The target was the small ribosomal subunit protein bS6 from a Chlamydiota bacterium.

Target sequence: MSKQQRVRLYEGMYILKSTLGEEAHQKALERIFGIITAQGGEVKKLFDMGRRRLAYEIKENREGHYILIFFEAPSSGLIEINRENGFHEDLLRSMIITAEVVPEEISFKQLVQV

Starting antibody Fv, numbered sequentially along each chain: VH: EVQLQQSGAELVKPGASVKLSCTASGFTFTRAFMHWVKQRPEQGLEWIGRIYLGNGQIKYDPKFQGKATITADTSSNSAYLQLSSLTSEDTAVYYCSRNEGAYPFAYWGQGTLVTVSA VL: DIQMTQSPSSLSASLGGKVTITCKASQDIGGVIAWYQHKPGKGPRLLIHYAKLLAPGIPSRFSGSGSGRDYSFSISNLEPEDIATYYCLQNSRTYTFGGGTKLEIK

The predicted pose of the binder on its target:
Amino acid sequence: MSKQQRVRLYEGMYILKSTLGEEAHQKALERIFGIITAQGGEVKKLFDMGRRRLAYEIKENREGHYILIFFEAPSSGLIEINRENGFHEDLLRSMIITAEVVPEEISFKQLVQV
Amino acid sequence: EVQLQQSGAELVKPGASVKLSCTASGFTFTRAFMHWVKQRPEQGLEWIGRIYLGNGQIKYDPKFQGKATITADTSSNSAYLQLSSLTSEDTAVYYCSRNEGAYPFAYWGQGTLVTVSA
Amino acid sequence: DIQMTQSPSSLSASLGGKVTITCKASQDIGGVIAWYQHKPGKGPRLLIHYAKLLAPGIPSRFSGSGSGRDYSFSISNLEPEDIATYYCLQNSRTYTFGGGTKLEIK
């Protein structure tokens, strides 16, 4: 079995439009979950990091809603996960890296952002 | 119709081993986790372990390492739980369960009673 | 590992009433909790996942809420078919079921 098919833990930073109403925000999250699970993945933990100013304007937005998602998925599914994330119109940006553990808590120490 | 059908009740002696089966029908047997869960009335439900049906990757609860062995056979759409060195503590109903997309433990088998008796 | 403390262990309520069951996790589980109904002779039935999302086909009189370590599950407008044992499940860090709550309707 190729190492590319191994189920591994990932950490994804997701930046959603901050202008979404609560229902639209929830549907945007459900789509993110569905993109992961379509590849045989499983969401393990979500940290809501709140609304934060973007360092650069993205898709005409200067602010985003930052969400950190820890999830398991087969390594071979990451290409498709990233591709589908690119089609998600309410998702301004995502970045996925490997993770070693799902943390008990995340320190959201003060970030100098406006 | 999605269904998980488990093998029949088992009466076994202490020290022996038993192998339980769970056969899936009505869905694709890949890209999902199949779980095994133990139920004793006084302890409720306990997760034993899971197997990723796509590649056979397994994870166990530490309490069941050395006790339980989980396998699967995609050609027969079946998953298996083997319990070794049986004691009275292993007397329980054992369930197989599978996720469906984002829905954890979405489908459950009917359970298999294992009774360990001298 | 994560412990799940479910309360109460049993309760009794009237038809048409409302009940609430709680689960407290030993650490932050980020909303990754599900709720199940279990009747004798069958496997459990998924009601709610991700703390507050209804599973397909589950009526809206079932609800869930909470965040961090503290989660609640409620049934309103109780019906006779709601007699069952209810379990929470954290699936954030491996899998831990709560101790269960037996619901009786008087």
């Amino acid at each position: 079995m190729s190492k590319q098919q191994r189920v591994r833990l990932y950490e994804g930073m997701y930046i959603l439009k901050s202008t979404l109403g609560e229902e639209a925000h929830q549907k945007a999250l459900e789509r993110i979950f569905g993109i992961i699970t379509a590849q045989g993945g499983e969401v393990k933990k979500l940290f809501d990091m709140g609304r934060r100013r973007l360092a650069y304007e993205i898709k005409e937005n200067r602010e985003g809603h930052y969400i950190l998602i820890f999830f398991e998925a087969p390594s071979s599914g990451l290409i498709e996960i990233n591709r589908e994330n690119g089609f998600h119109e309410d998702l301004l940006r995502s970045m996925i890296i490997t993770a070693e553990v799902v943390p008990e808590e995340i320190s959201f120490k003060q970030l100098v952002q406006v | 119709e999605v269904q998980l059908q488990q093998s029949g009740a088992e009466l076994v002696k202490p020290g022996a081993s038993v192998k339980l089966s769970c056969t899936a029908s009505g869905f694709t047997f890949t890209r999902a986790f199949m779980h095994w869960v133990k139920q004793r009335p006084e302890q409720g439900l306990e997760w034993i372990g899971r197997i990723y049906l796509g590649n056979g990757q397994i994870k166990y609860d530490p309490k069941f390492q050395g006790k339980a062995t989980i396998t699967a056979d995609t050609s027969s759409n079946s998953a298996y739980l083997q319990l070794s060195s049986l004691t009275s503590e292993d007397t329980a109903v054992y369930y197989c369960s599978r996720n469906e997309g984002a829905y954890p433990f979405a489908y459950w088998g009917q359970g298999t009673l294992v009774t360990v008796s001298a | 590992d994560i412990q799940m403390t479910q309360s109460p262990s049993s309760l009794s309520a009237s038809l048409g009433g409302k009940v609430t069951i709680t689960c407290k996790a030993s650490q932050d589980i980020g909303g990754v909790i599900a709720w199940y109904q279990h009747k004798p002779g069958k496997g459990p039935r998924l009601l709610i996942h991700y703390a507050k999302l209804l599973a397909p086909g589950i009526p809206s009189r079932f609800s869930g809420s909470g965040s961090g370590r503290d989660y609640s599950f409620s049934i309103s407008n109780l019906e006779p078919e709601d007699i069952a044992t209810y379990y929470c499940l954290q699936n954030s860090r491996t899998y831990t079921f709560g101790g269960g709550t037996k619901l009786e309707i008087k």

All structures and changes in binding were computed from modelled interfaces, and none was measured.

## Round 1

The substitutions VH A102->S and VL N91->D were together predicted to destabilize the complex greatly. In the starting design, the first parent, VH A102 had grazed target T37, while the backbone of VL N91 hydrogen-bonded to target K44. The variant could not be placed reliably, so its contacts offered no explanation.

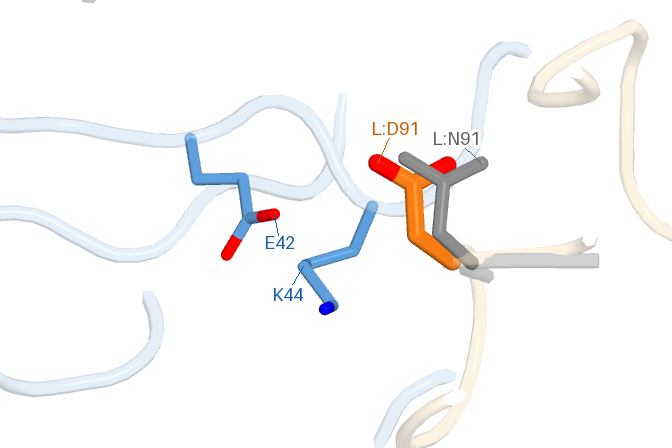
VL N91->D near target E42 and K44, with the old side chain gray, the new one orange and target residues blue. Dashes in these pictures mark polar contacts in a single prediction; some don't hold up in repeat predictions, and the text doesn't count them.

## Round 2

A large predicted destabilization followed VL G30->Y and VL R93->Y. The glycine had lightly touched target K45 and L46, and the arginine had hydrogen-bonded to the backbone of target V102. Two bulky rings may have been hard to accommodate, although no dependable pose emerged to show this.

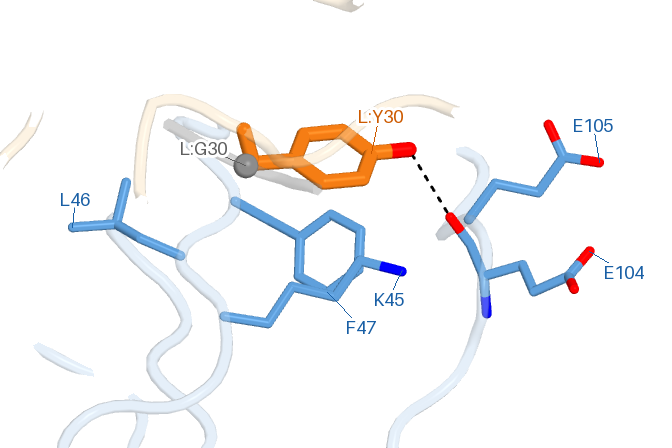
VL G30->Y with target K45, L46, F47, E104 and E105.

## Round 3

VH R31->L with VH F33->Y, both in CDR-H1, was predicted to destabilize the complex. The arginine had skimmed target A38, Q39 and G40, and the phenylalanine had rested on target V7. The variant's placement was uncertain, leaving the cause open.

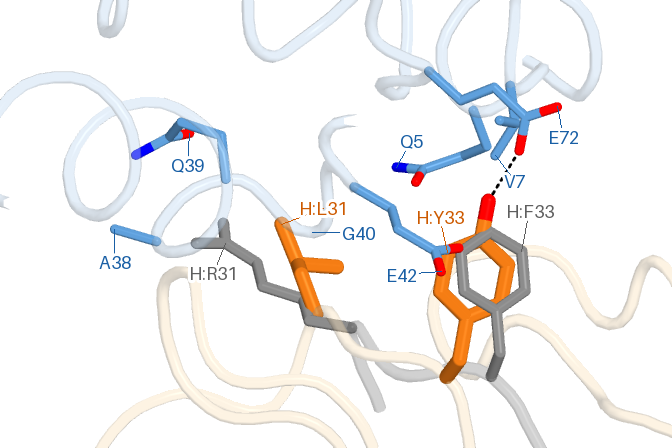
VH F33->Y and R31->L among target V7, A38, Q39, G40 and E42.

## Round 4

On its own, VH A102->P was predicted to stabilize the complex, and the variant became the parent. Where alanine had hardly reached target T37, proline packed against it. The compact nonpolar ring probably filled space beside the target helix, and may also have stiffened CDR-H3.

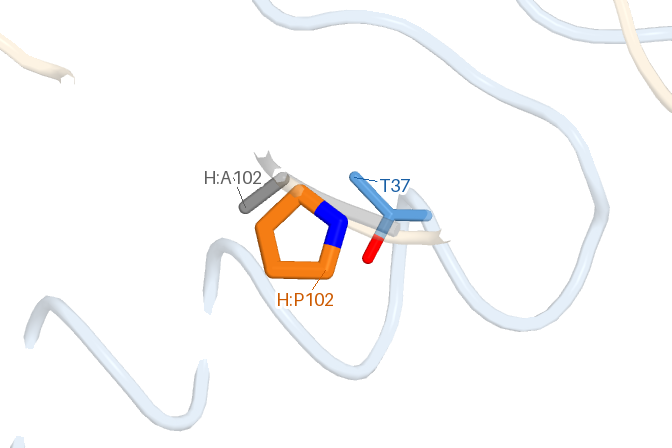
VH A102->P beside target T37.

## Round 5

Combining VL D28->R and VL G30->L destabilized the modelled complex, and the parent was kept. Arginine preserved the backbone hydrogen bond to target K45 but lost the aspartate's packing there. Leucine packed against target L46 and F47, and VL Y95 gained a hydrogen bond to target K44. These gains may have been outweighed by placing a positive charge near a lysine, or by losing glycine's backbone freedom.

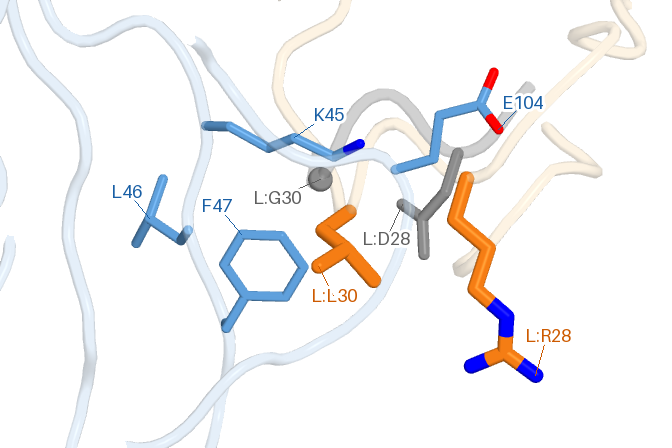
VL D28->R and G30->L with target K45, L46, F47 and E104.

## Round 6

VH R50->I and VL L53->D were predicted to destabilize the complex severely. The arginine had formed salt bridges with target E42 and E72, and the leucine had lain against target Q26 and E30. No reliable pose was obtained, but isoleucine cannot form those bridges, and aspartate might have been repelled by E30.

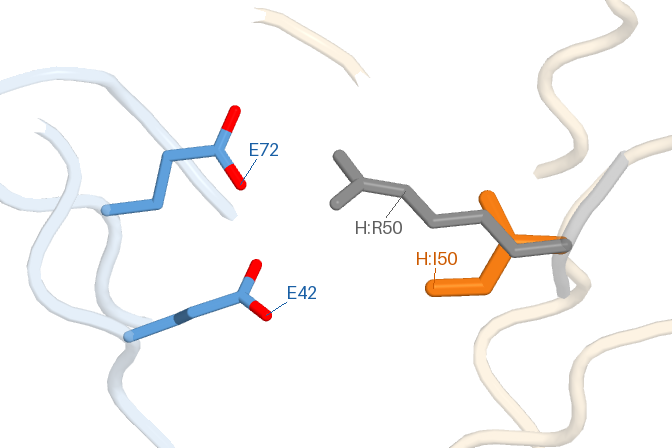
VH R50->I near target E42 and E72, with the variant laid onto the parent's pose.

## Round 7

The single substitution VH G54->R strongly destabilized the predicted complex. This glycine had made no persistent target contact, and the variant could not be positioned with confidence. The CDR-H2 loop may have needed glycine's flexibility or small size.

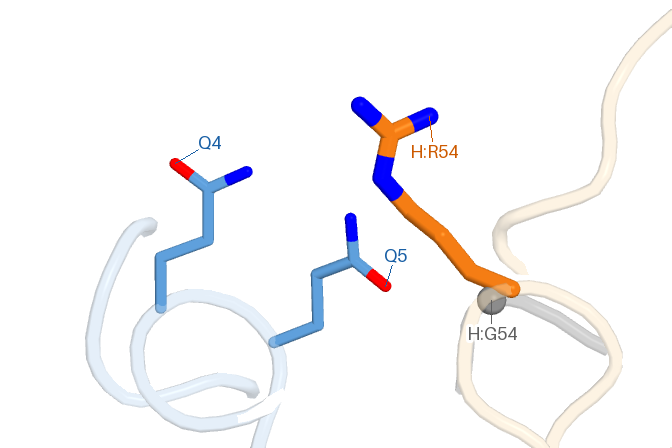
VH G54->R near target Q4 and Q5.

## Round 8

Together, VH K59->P and VL G31->L were predicted to stabilize the complex, and both were carried forward. Proline gave up the lysine's salt bridge to target E72 and made no lasting contact, while leucine just reached target L46, which glycine had not.

The pose also shifted. VH F33 moved from target V7 onto T37, G40 and E42, and VH R50 lost both its bridge to target E72 and its unfavorable proximity to target K44. The benefit plausibly came from this repositioning, though the round did not separate the two substitutions.

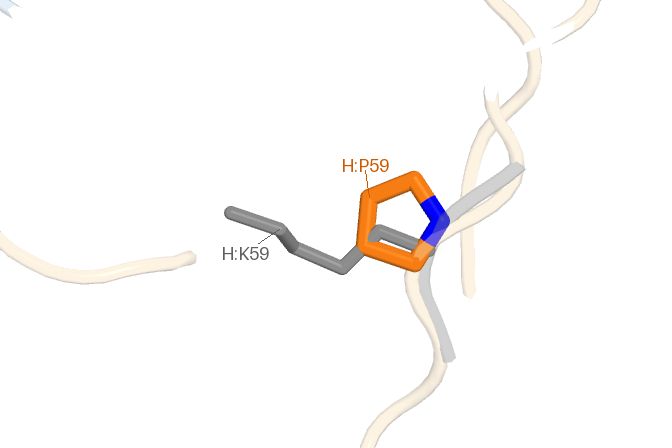
VH K59->P, with the old binder laid onto the new pose and no target residue close enough to be drawn.

## Round 9

With VH Q57->F and VL I29->W, the complex was predicted to be far less stable. Phenylalanine exchanged the glutamine's hydrogen bond to the backbone of target Q5 for packing on target V7. Tryptophan only brushed target K44 and K45, and VL S92 lost its hydrogen bond to the K44 backbone. The added aromatic surface apparently did not repay the lost polar contacts.

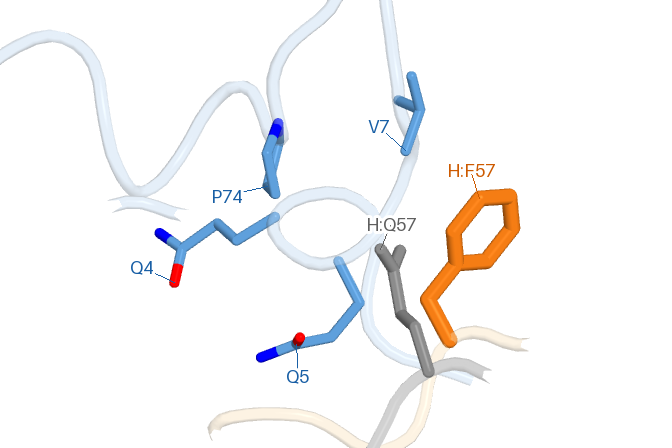
VH Q57->F with target Q4, Q5, V7 and P74.

## Round 10

VL Y50->W with VL R93->V was predicted to destabilize the complex. Tryptophan retained the tyrosine's packing on target F33 and V43 and added L46, while valine removed a positive charge near target K44. Both looked locally helpful, but the pose shifted, returning VH F33 to target V7 and VH R50 to the vicinity of target K44 and E72. Undoing the rearrangement of round 8 may have cost more than was gained.

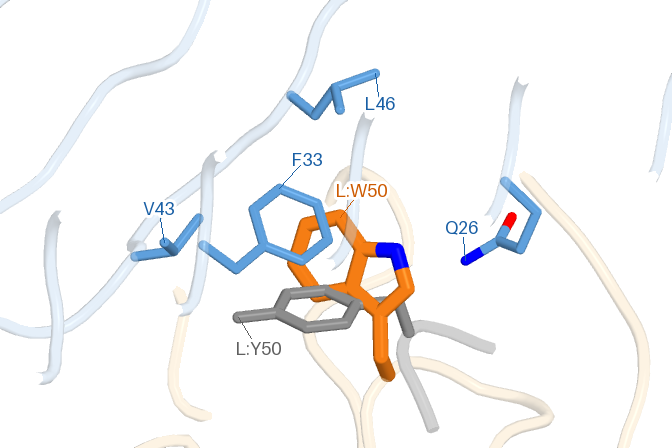
VL Y50->W with target Q26, F33, V43 and L46.

## Round 11

VH R31->K and VL L54->R stabilized the computed complex, giving a new parent. Lysine packed on target A38 as arginine had, and the backbone of VL residue 54 still hydrogen-bonded to target Q26. Elsewhere, VL L31 settled against target L46. That closer nonpolar contact may have helped, but the unchanged contacts at the substituted sites explained little.

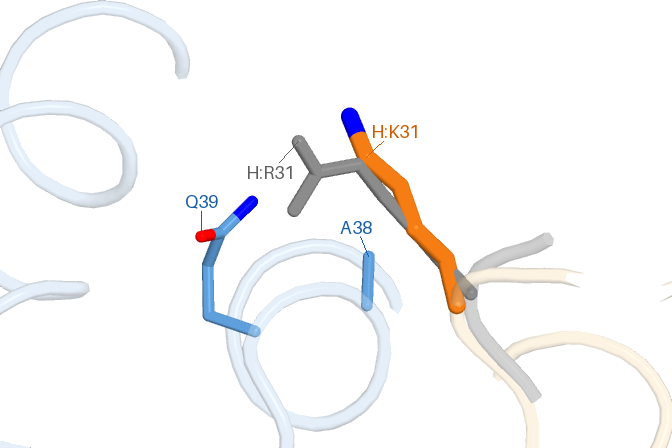
VH R31->K beside target A38 and Q39.

## Round 12

Predicted stability was essentially unchanged by VH Y52->F and VH N99->D, so the parent stayed. Phenylalanine still packed on target Q39 and G40, but lost the tyrosine's packing on A38 and its hydrogen bonds to the A38 and G40 backbones. Aspartate lacked the asparagine's marginal contact with target T37, and VH F33 also stopped packing there. These contacts seemed dispensable, or their loss was offset.

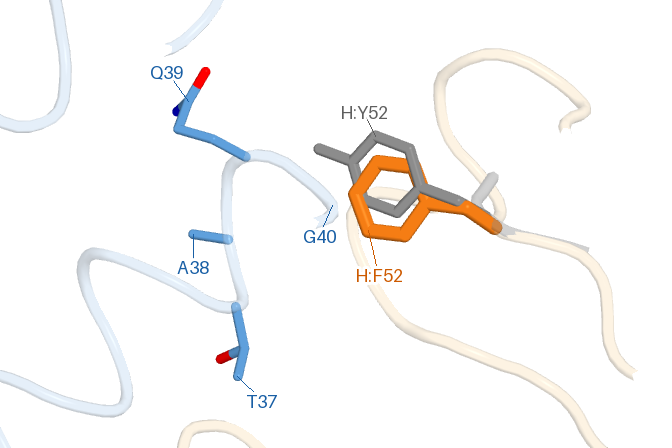
VH Y52->F with target T37, A38, Q39 and G40.

## Round 13

The reversion VH P59->K was predicted to destabilize the complex greatly. Lysine regained its salt bridge to target E72, and the pose moved. VH R50 again bridged to E72 and approached target K44, VH F33 left target T37 and G40, and VH Y52 packed on target V7, losing its hydrogen bond to A38. This isolated the value of proline, which probably favored the better pose by removing the pull toward E72 or by shaping CDR-H2.

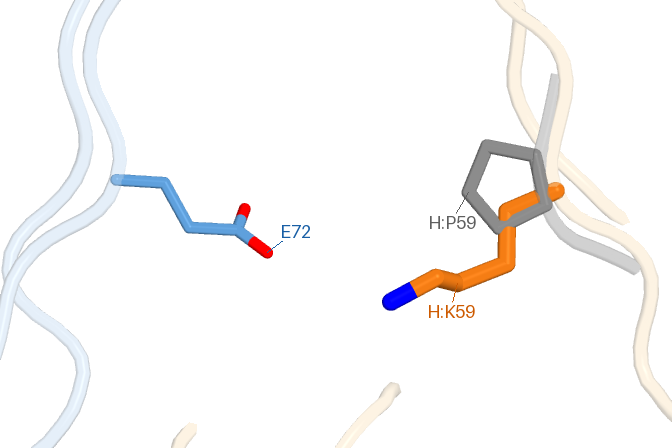
VH P59->K near target E72, with the old binder laid onto the new pose.

## Round 14

Pairing VH Y52->G with VH P102->T sharply destabilized the modelled complex. Glycine lost all of the tyrosine's contacts with target A38, Q39 and G40. Proline had by now packed on target E30, F33 and G34, whereas threonine kept only F33. VH F33 also came away from target T37 and G40. Reduced packing along the helix was the likely cause, with each substitution's share unknown.

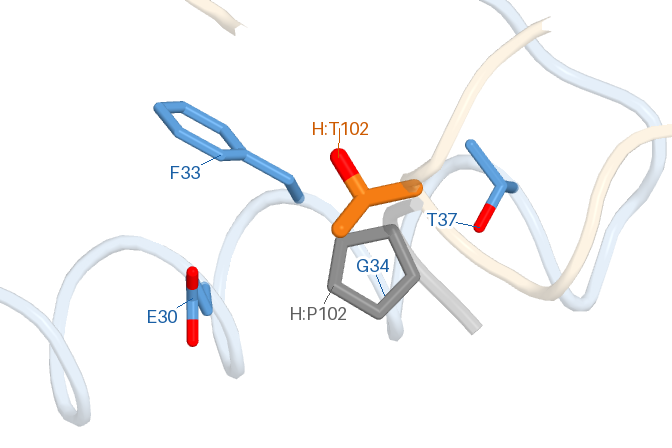
VH P102->T with target E30, F33, G34 and T37.

## Round 15

Tested alone, VH Y52->F was predicted to leave stability about the same, and it was not adopted. The hydroxyl's hydrogen bonds disappeared, as did VL D28's packing on target K45, but the ring still covered target A38, Q39 and G40. The ring therefore appeared to matter more than its hydroxyl.

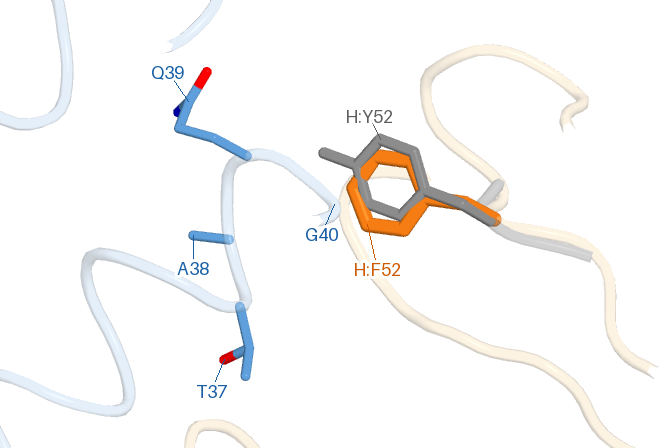
VH Y52->F beside target T37, A38, Q39 and G40.

## The final design and the target's preferences

The best design came from round 11 and carried VH R31->K, K59->P and A102->P with VL G31->L and L54->R. Its complex was confidently modelled and predicted to be far more stable than the starting one.

Final sequence: VH: EVQLQQSGAELVKPGASVKLSCTASGFTFTKAFMHWVKQRPEQGLEWIGRIYLGNGQIPYDPKFQGKATITADTSSNSAYLQLSSLTSEDTAVYYCSRNEGPYPFAYWGQGTLVTVSA VL: DIQMTQSPSSLSASLGGKVTITCKASQDIGLVIAWYQHKPGKGPRLLIHYAKLRAPGIPSRFSGSGSGRDYSFSISNLEPEDIATYYCLQNSRTYTFGGGTKLEIK

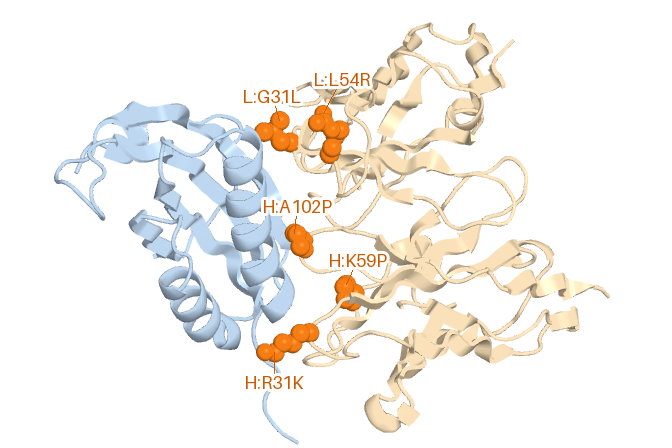
The whole final complex, with the target pale blue, the binder pale orange and side chains that differ from the start as orange spheres.

The predictions favored close packing along the target helix from Q26 to Q39 and the adjoining G40. Proline suited VH 102, and either tyrosine or phenylalanine suited VH 52. VH F33 covered target T37, G40 and E42, while VH Y103 and VL H49 hydrogen-bonded to target E30.

Along the neighboring strand, the favored design matched charges, with VH R50 opposite target E42 and VL D28 opposite target K45. Aromatic VL Y50 packed on target F33 and V43, and nonpolar VL L31 on target L46. The small residues VL G30 and S92 hydrogen-bonded to the backbones of target L46 and K44, respectively.

The predictions most clearly disfavored arginine at VH 54 and lysine in place of proline at VH 59. Paired substitutions argued more tentatively against enlarging VL G30 or removing the charge of VH R50 or the ring of VH Y52. A salt bridge to target E72 appeared not to be worth having when it came with a pose that drew VH F33 away from the helix.